Mutating a minibinder against a prenyltransferase/squalene oxidase repeat-containing protein

Our starting design was a helical minibinder of 73 residues, and it had no reliably predicted position on its target, a prenyltransferase/squalene oxidase repeat-containing protein from Candidatus Aquicultor secundus. All structures and binding effects here were computed, and none was measured.

Target, possibly one domain of the protein: YKGGFTLMAFGRNSIQPQNPDLINQTIYYLSNEQNDDGGFGPWKNHPIGSDPWSTGITLVGLTSYPGLVDKKVIERAVEWLCKNQLPSGYWKYHFIDEGSAYAYWGLTEALKFLGEI

Starting binder: SLIREFIREAAGGDPSLFKELERVAKILSDELKEIGEFSDEEIEAMTILVVRNVAKPFKKYSKFVRKMAKEDQ

The two are predicted to dock like this:
């Protein structure tokens, strides 16, 4: 999740790192942290698995750099969010407001990136 | 304290938003410091900017989530 917040800070707030490779390295690390189910956890192979908060903010971060991110990473994360959305429209998380708010934010940005909205 | 005052204003009396914005501010300050490119004053200013920009989407989506959770009751 730390990389997602970092990319969001730089890409959505006109903040530029002095080292331009930082953005590319962060995108690469986040893409390799994606779990087999398509979601993201606090870090790669975390015991809790994928969660909506981590998946949501990672999508916000990655879609801040649409020319650099792998579309398949975004598509798999969207699939995870759709499969794990409860019938009520929210996601299970120990802080339900935060988990679902970031899931909606990340899903919205991912769908924009994919041209679906 | 300056960051915390901005967080209080951005939260608008919503305790859930206040808590999350504090969490975001902590994460961002720590990550920006770890990068090592920014002074403490720059980190404070950048953190305030980002917190203000996170508050809007978080308010929008958290209100939607609370409405959905109430309907589940």
């Amino acid at each position: 999740y730390k990389g997602g917040f970092t990319l969001m800070a730089f890409g959505r707030n006109s903040i530029q790192p002095q080292n331009p490779d930082l953005i590319n390295q962060t995108i690469y690390y986040l893409s390799n942290e994606q779990n087999d189910d398509g979601g993201f956890g606090p870090w790669k192979n975390h015991p809790i698995g994928s969660d909506p908060w981590s998946t949501g903010i990672t999508l916000v971060g990655l879609t801040s750099y649409p020319g650099l991110v792998d579309k398949k990473v975004i598509e798999r994360a969207v699939e995870w969010l759709c499969k794990n959305q409860l019938p009520s429209g929210y996601w299970k998380y120990h802080f339900i407001d935060e988990g679902s708010a970031y899931a909606y934010w990340g899903l919205t940005e991912a769908l924009k990136f994919l041209g679906e909205i | 304290s300056l960051i915390r005052e901005f967080i209080r204003e951005a939260a608008g009396g919503d305790p859930s938003l206040f808590k999350e914005l504090e969490r975001v501010a902590k994460i961002l300050s720590d990550e920006l410091k770890e990068i090592g490119e920014f002074s403490d004053e720059e980190i404070e200013a950048m953190t305030i900017l980002v917190v203000r920009n996170v508050a809007k989407p978080f308010k929008k989506y958290s209100k939607f989530v609370r409405k959905m959770a109430k309907e589940d009751q």

Each variant was made by mutating the reference, the best binder up to that point, and was compared with it.

1. E20D with L28F left the binder's predicted hold on the target looser. These mutations shortened an acid and enlarged a hydrophobic side chain in helix 2. Neither design settled into a dependable pose, so contacts could not explain the loss.

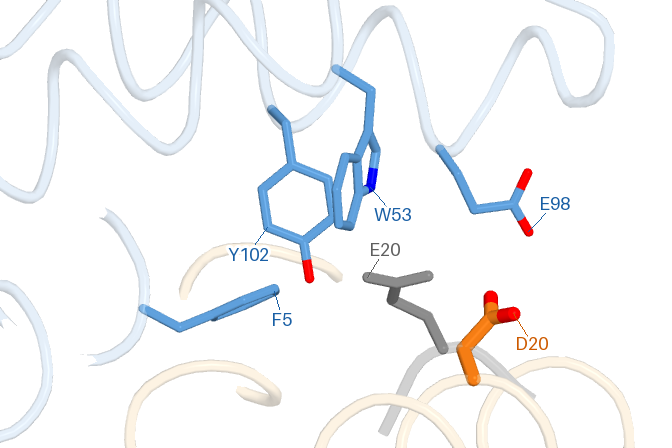
E20D near target F5, W53, E98 and Y102, with the old side chain gray, the new one orange and the target's residues blue. These views use one predicted model apiece and draw its polar contacts as dashes; some don't hold up in repeat predictions, and the text doesn't count them.

2. The N53Q, F64M mutant was predicted to bind far more avidly, and became the reference. A well-defined pose emerged, in which binder Q53, in helix 3, hydrogen-bonded to target N13, and binder M64 grazed target Y104. Glutamine's reach or methionine's flexibility may have helped the helix settle.

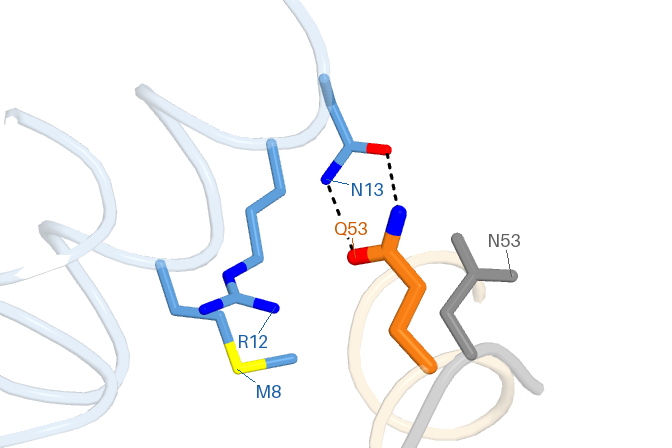
N53Q with target M8, R12 and N13.

3. Against the reference, the Y61H, R66Y variant lost heavily on predicted affinity. In helix 3, Y61 had lain against target A101, Y104 and W105 and hydrogen-bonded to T108. Histidine kept only A101 of these, turning to target Y90 and D97. Binder R66 also gave up its salt bridge to target D97, so either loss could have mattered.

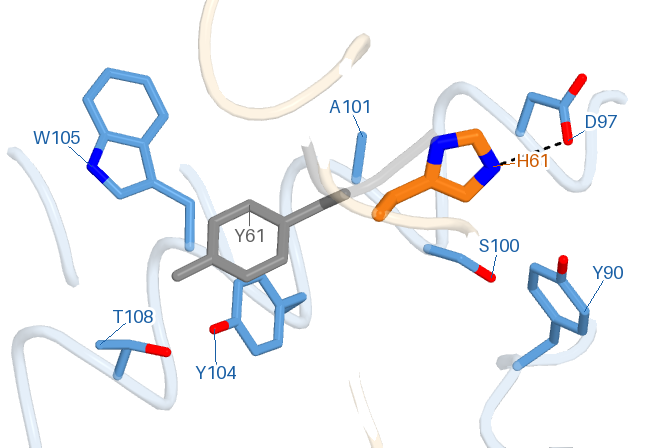
Y61H with target Y90, D97, A101, Y104, W105 and T108.

4. With V54W, binding was likely to be far poorer. The valine in helix 3 had nestled against target M8 and W105, and with tryptophan the complex no longer had a clear pose. The large ring probably did not fit.

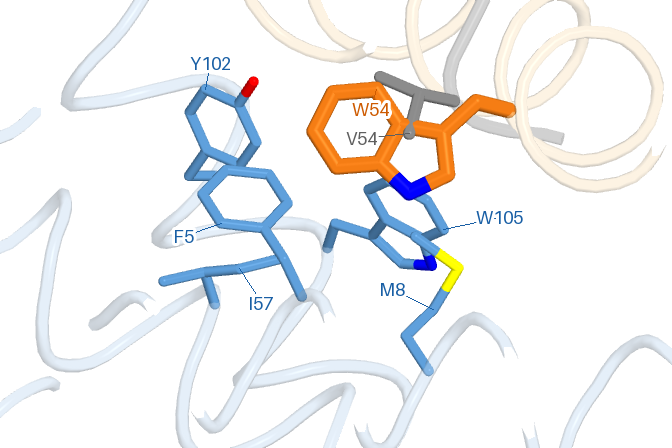
V54W with target F5, M8, Y102 and W105.

5. Following V24A, predicted binding was enhanced, and this became the reference. Both side chains touched target F5. Binder E31 gained a hydrogen bond to the backbone of target T6, while binder V54 lost touch with target M8. A smaller residue may have let helix 2 sit more comfortably.

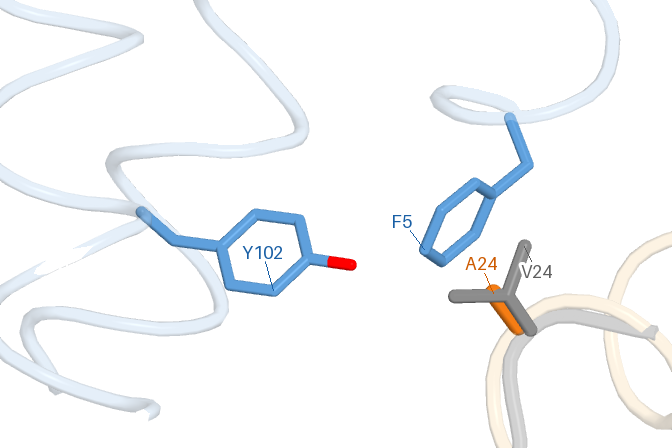
V24A with target F5 and Y102.

6. The binder bearing K19R and Q53N underperformed the reference by a wide margin in predicted binding. Both positions kept their target partners, F95 and E98 for arginine and N13 for asparagine. However, binder E31 lost its hydrogen bonds to target G3 and T6. Perhaps the shorter amide reached N13 only by shifting the binder.

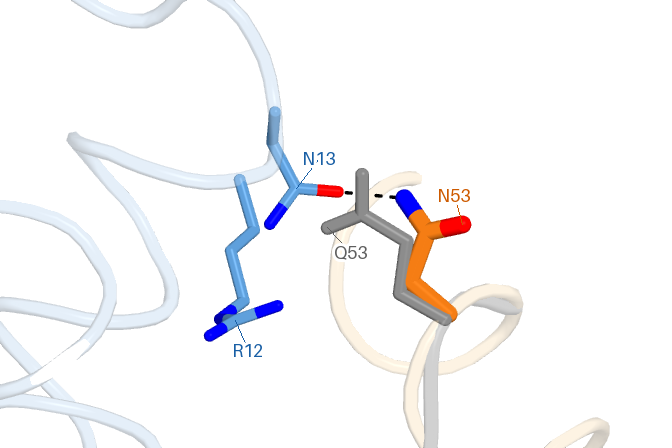
Q53N with target R12 and N13.

7. K19R with E20Q loosened the predicted hold. Binder E20 had hydrogen-bonded to target W53 and Y102, and glutamine did neither. Binder R19 lacked the lysine's salt bridge to target E98, and the hydrogen bonds of binder E31 disappeared too.

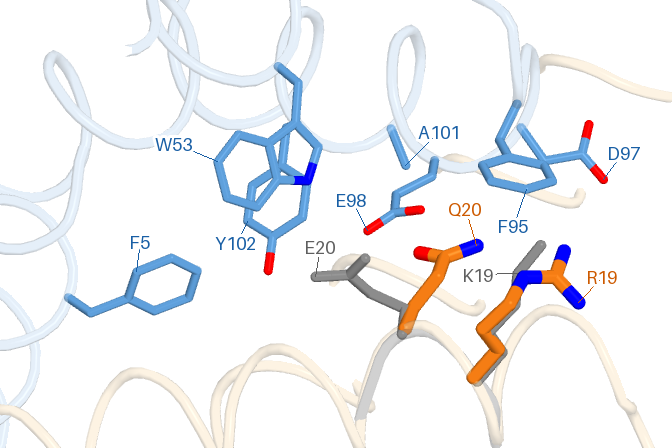
E20Q and K19R with target W53, F95, E98 and Y102.

8. The P57Y, Y61H mutant was expected to bind less avidly. Like the proline, binder Y57 touched target W105, and it added a hydrogen bond to that residue's backbone. But binder H61 found no lasting partner, and losing the tyrosine's broad contact probably outweighed that gain.

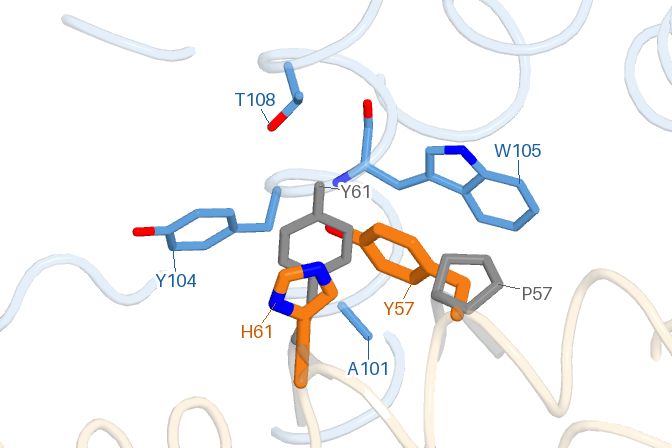
Y61H and P57Y with target A101, Y104, W105 and T108.

9. The E31T, F58R variant lost badly on predicted affinity, and its pose became uncertain. Binder E31 had hydrogen-bonded to target G3 and T6, while binder F58 had rested against target E98, A101 and Y102. Shortening the acid or putting a charge in place of the ring could each have been responsible.

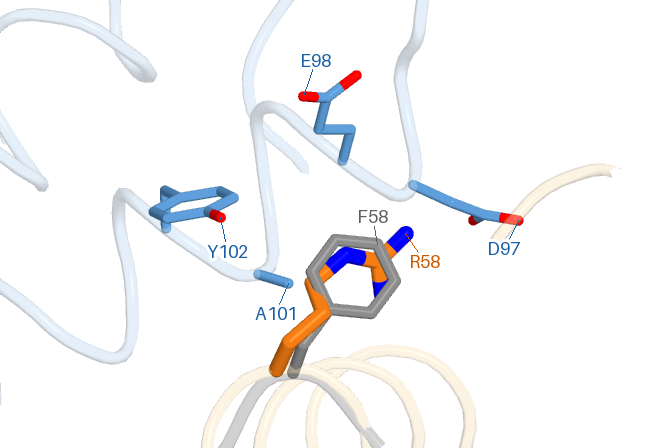
F58R with target D97, E98, A101 and Y102.

10. With K19R and M46I, binding was likely to be better, and both were carried into the new reference. Binder R19 retained the contact with target F95 and the salt bridge to E98, and binder I46 still touched target I15. Binder E20 gained packing against target W53. This suggested a refined fit, with neither mutation separately creditable.

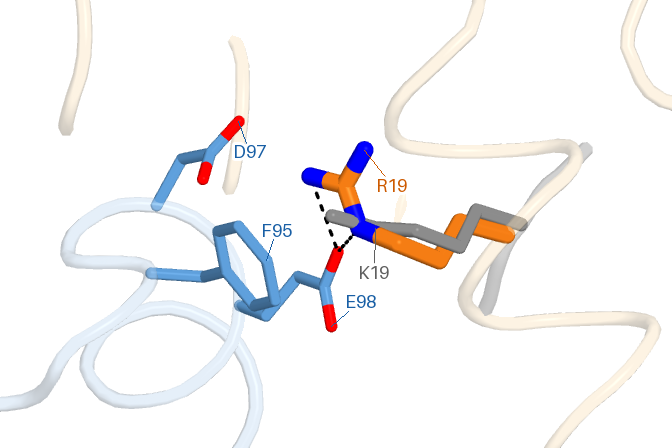
K19R with target F95, D97 and E98.

11. Following E37Q and Y61N, predicted binding was sharply reduced. In the binder's loop, E37 had hydrogen-bonded to the backbone of target Q18 and N19, and glutamine kept only the Q18 bond. Binder N61 bonded to the backbone of target A101 but lost W105 and T108, probably being too short to stand in for tyrosine.

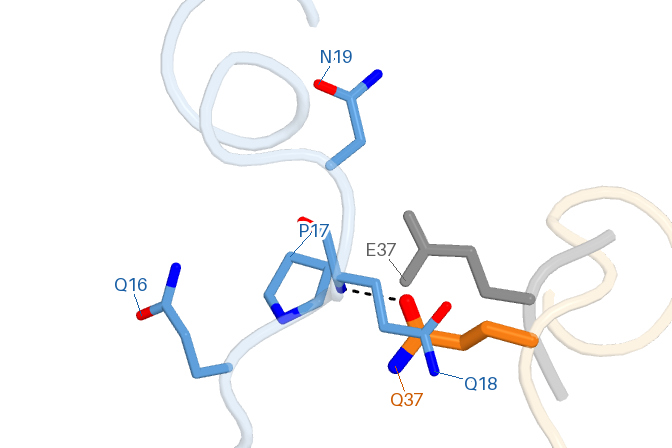
E37Q with target P17, Q18 and N19.

12. The binder bearing E20K and D72V fell far short of the reference in predicted binding. Lysine formed a salt bridge with target D97 but abandoned the hydrogen bonds to W53 and Y102. Valine, with no polar group, lost the hydrogen bond from binder D72 to target Y90.

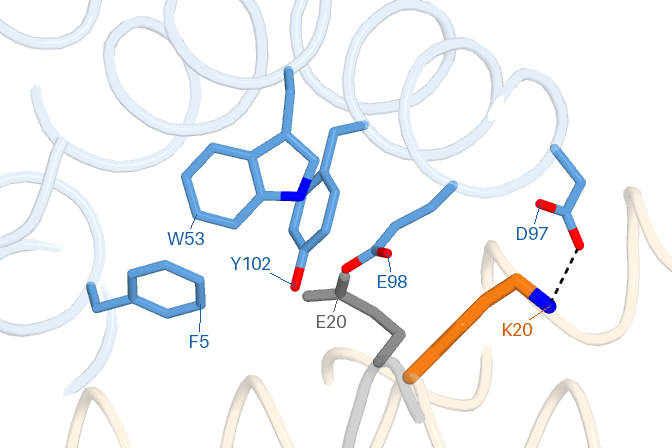
E20K with target W53, D97, E98 and Y102.

13. E20Q alone left the predicted hold much looser. Binder E20 sat close to target E98, so removing its charge might have seemed helpful. Yet glutamine merely touched E98 and lost both hydrogen bonds to target W53 and Y102. A carboxylate accepting bonds from those rings was apparently worth the nearby repulsion.

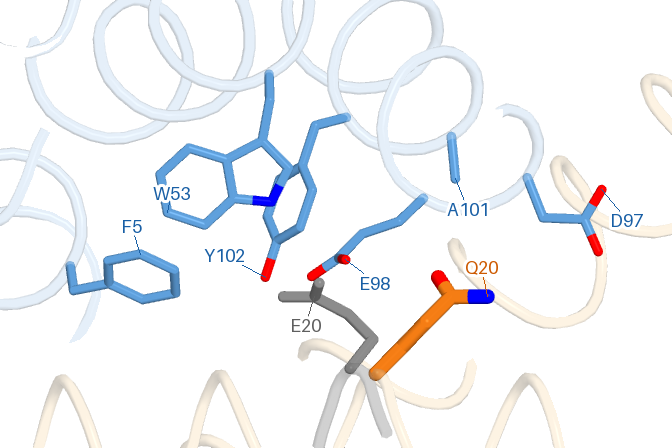
E20Q with target W53, E98 and Y102.

14. The S16G, S62G mutant was predicted to bind less avidly. Binder S16 lost its hydrogen bond to target D97, and binder S62 its faint contacts with target D97 and A101. Glycine may also have made both helices less stable.

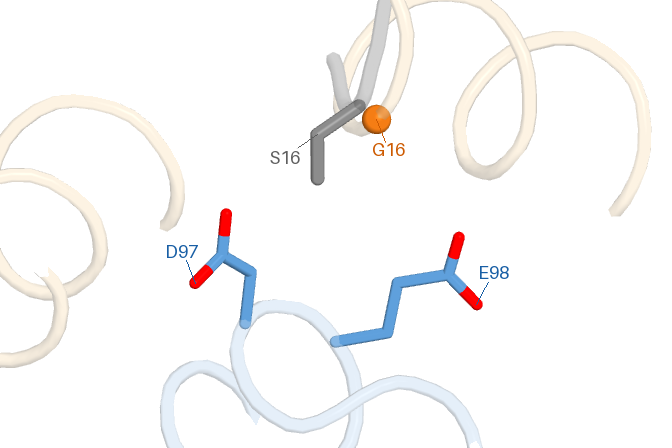
S16G with target D97 and E98.

15. The R52K variant roughly tied on predicted affinity, so the reference stayed. Neither side chain at this helix 3 position made lasting contact with the target, and the positive charge was preserved, which probably explained the indifference.

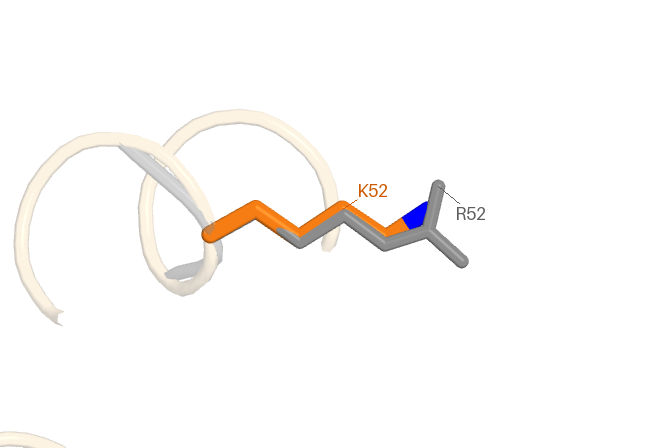
R52K, with no target residue near enough to be drawn.

16. With E31Y, binding was likely to be much poorer. Tyrosine leaned against target K2 and T6 but replaced none of glutamate's hydrogen bonds to the G3 and T6 backbone or the T6 side chain. This first turn of a target helix seemed to favor a carboxylate, a natural partner for exposed backbone NH groups.

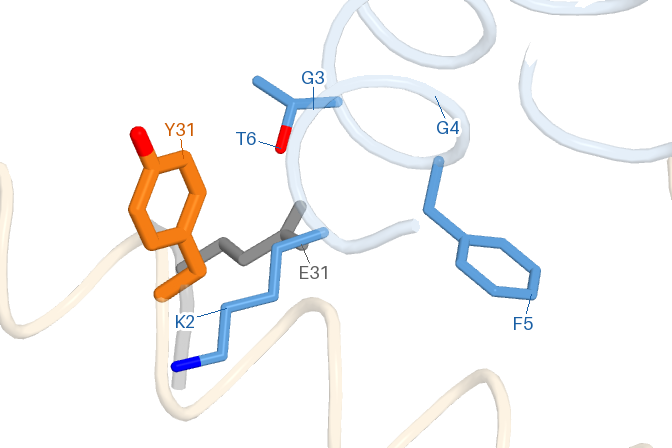
E31Y with target K2, G3 and T6.

17. Following E20R and L28F, predicted binding was greatly reduced. Arginine, like lysine earlier, paired with target D97 and left W53 and Y102, and binder R19 lost its salt bridge to target E98. Binder F28 kept leucine's contacts with target F5 and A9, but not T6. Matching the target's negative charge again seemed a poor trade.

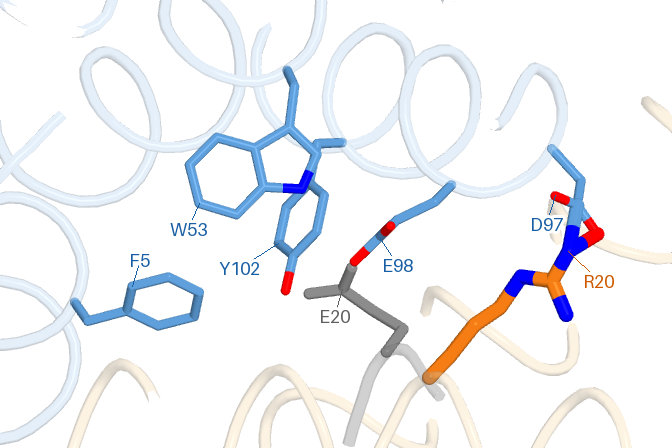
E20R with target W53, D97, E98 and Y102.

18. The binder bearing S16E and E37D underperformed the reference in predicted binding. Binder E16 traded a hydrogen bond with target D97 for a close approach of like charges. Binder D37 kept its bond to the backbone of target Q18 but lost P17 and N19, presumably for lack of reach.

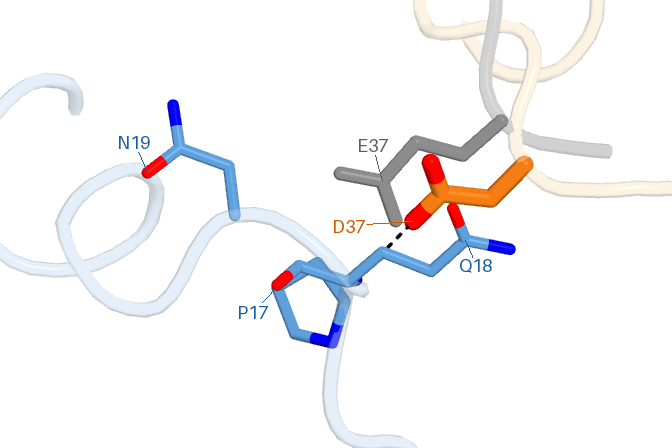
E37D with target P17, Q18 and N19.

19. E31K with E37Q left the predicted hold far looser. Lysine only brushed target T6, and its side chain could not accept the hydrogen bonds that glutamate had. Binder Q37 again lost the bond to the backbone of target N19, so two polar anchors were compromised together.

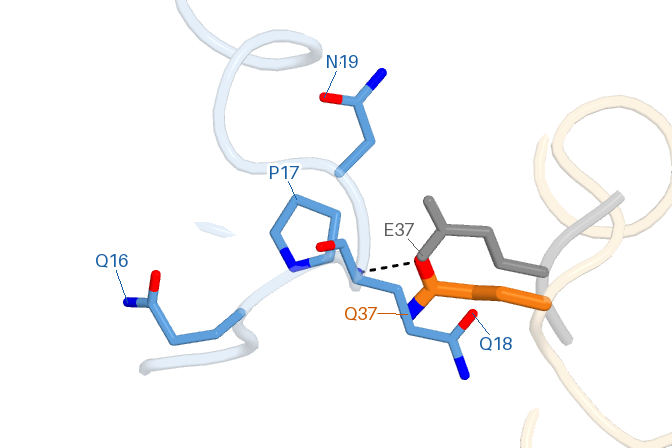
E37Q beside target P17, Q18 and N19.

The best design overall was variant 10, carrying K19R, V24A, M46I, N53Q and F64M. It had a confidently modelled interface and was predicted to bind far better than the start.

Final binder: SLIREFIREAAGGDPSLFRELERAAKILSDELKEIGEFSDEEIEAITILVVRQVAKPFKKYSKMVRKMAKEDQ

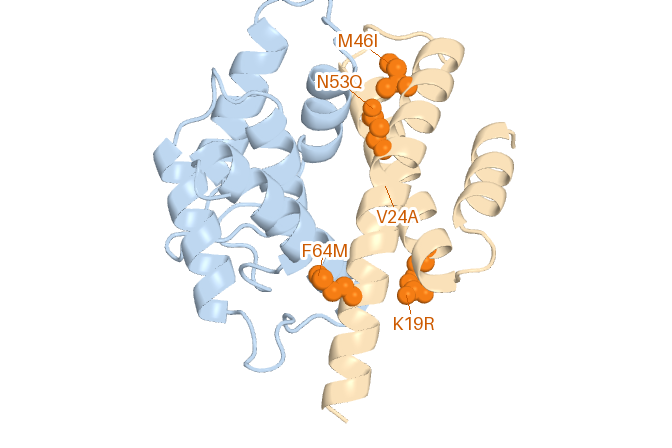
The final complex, with the target pale blue, the binder pale orange and the side chains that differ from the start as orange spheres.

So what did this target want? The predictions favored glutamate at three binder positions: E20 for target W53 and Y102, E31 for target G3 and T6, and E37 for the backbone of target Q18 and N19. Single mutations supported the first two, whereas E37 was only changed in pairs.

Between these anchors, the predictions favored hydrophobic side chains of the appropriate size. The binder's small A24 and its L28 met target F5, its compact V54 met target M8 and W105, and its aromatic F58 and Y61 covered the target helix around A101. On evidence from paired mutations, they also favored binder Q53 facing target N13 together with M64 facing Y104, and the binder's S16, R19 and R66 beside the target's acidic D97 and E98.

The changes to avoid, by these predictions, were bulk at binder position 54, a smaller replacement for Y61, and neutralizing, reversing or shortening the three glutamates, even where a new salt bridge was on offer.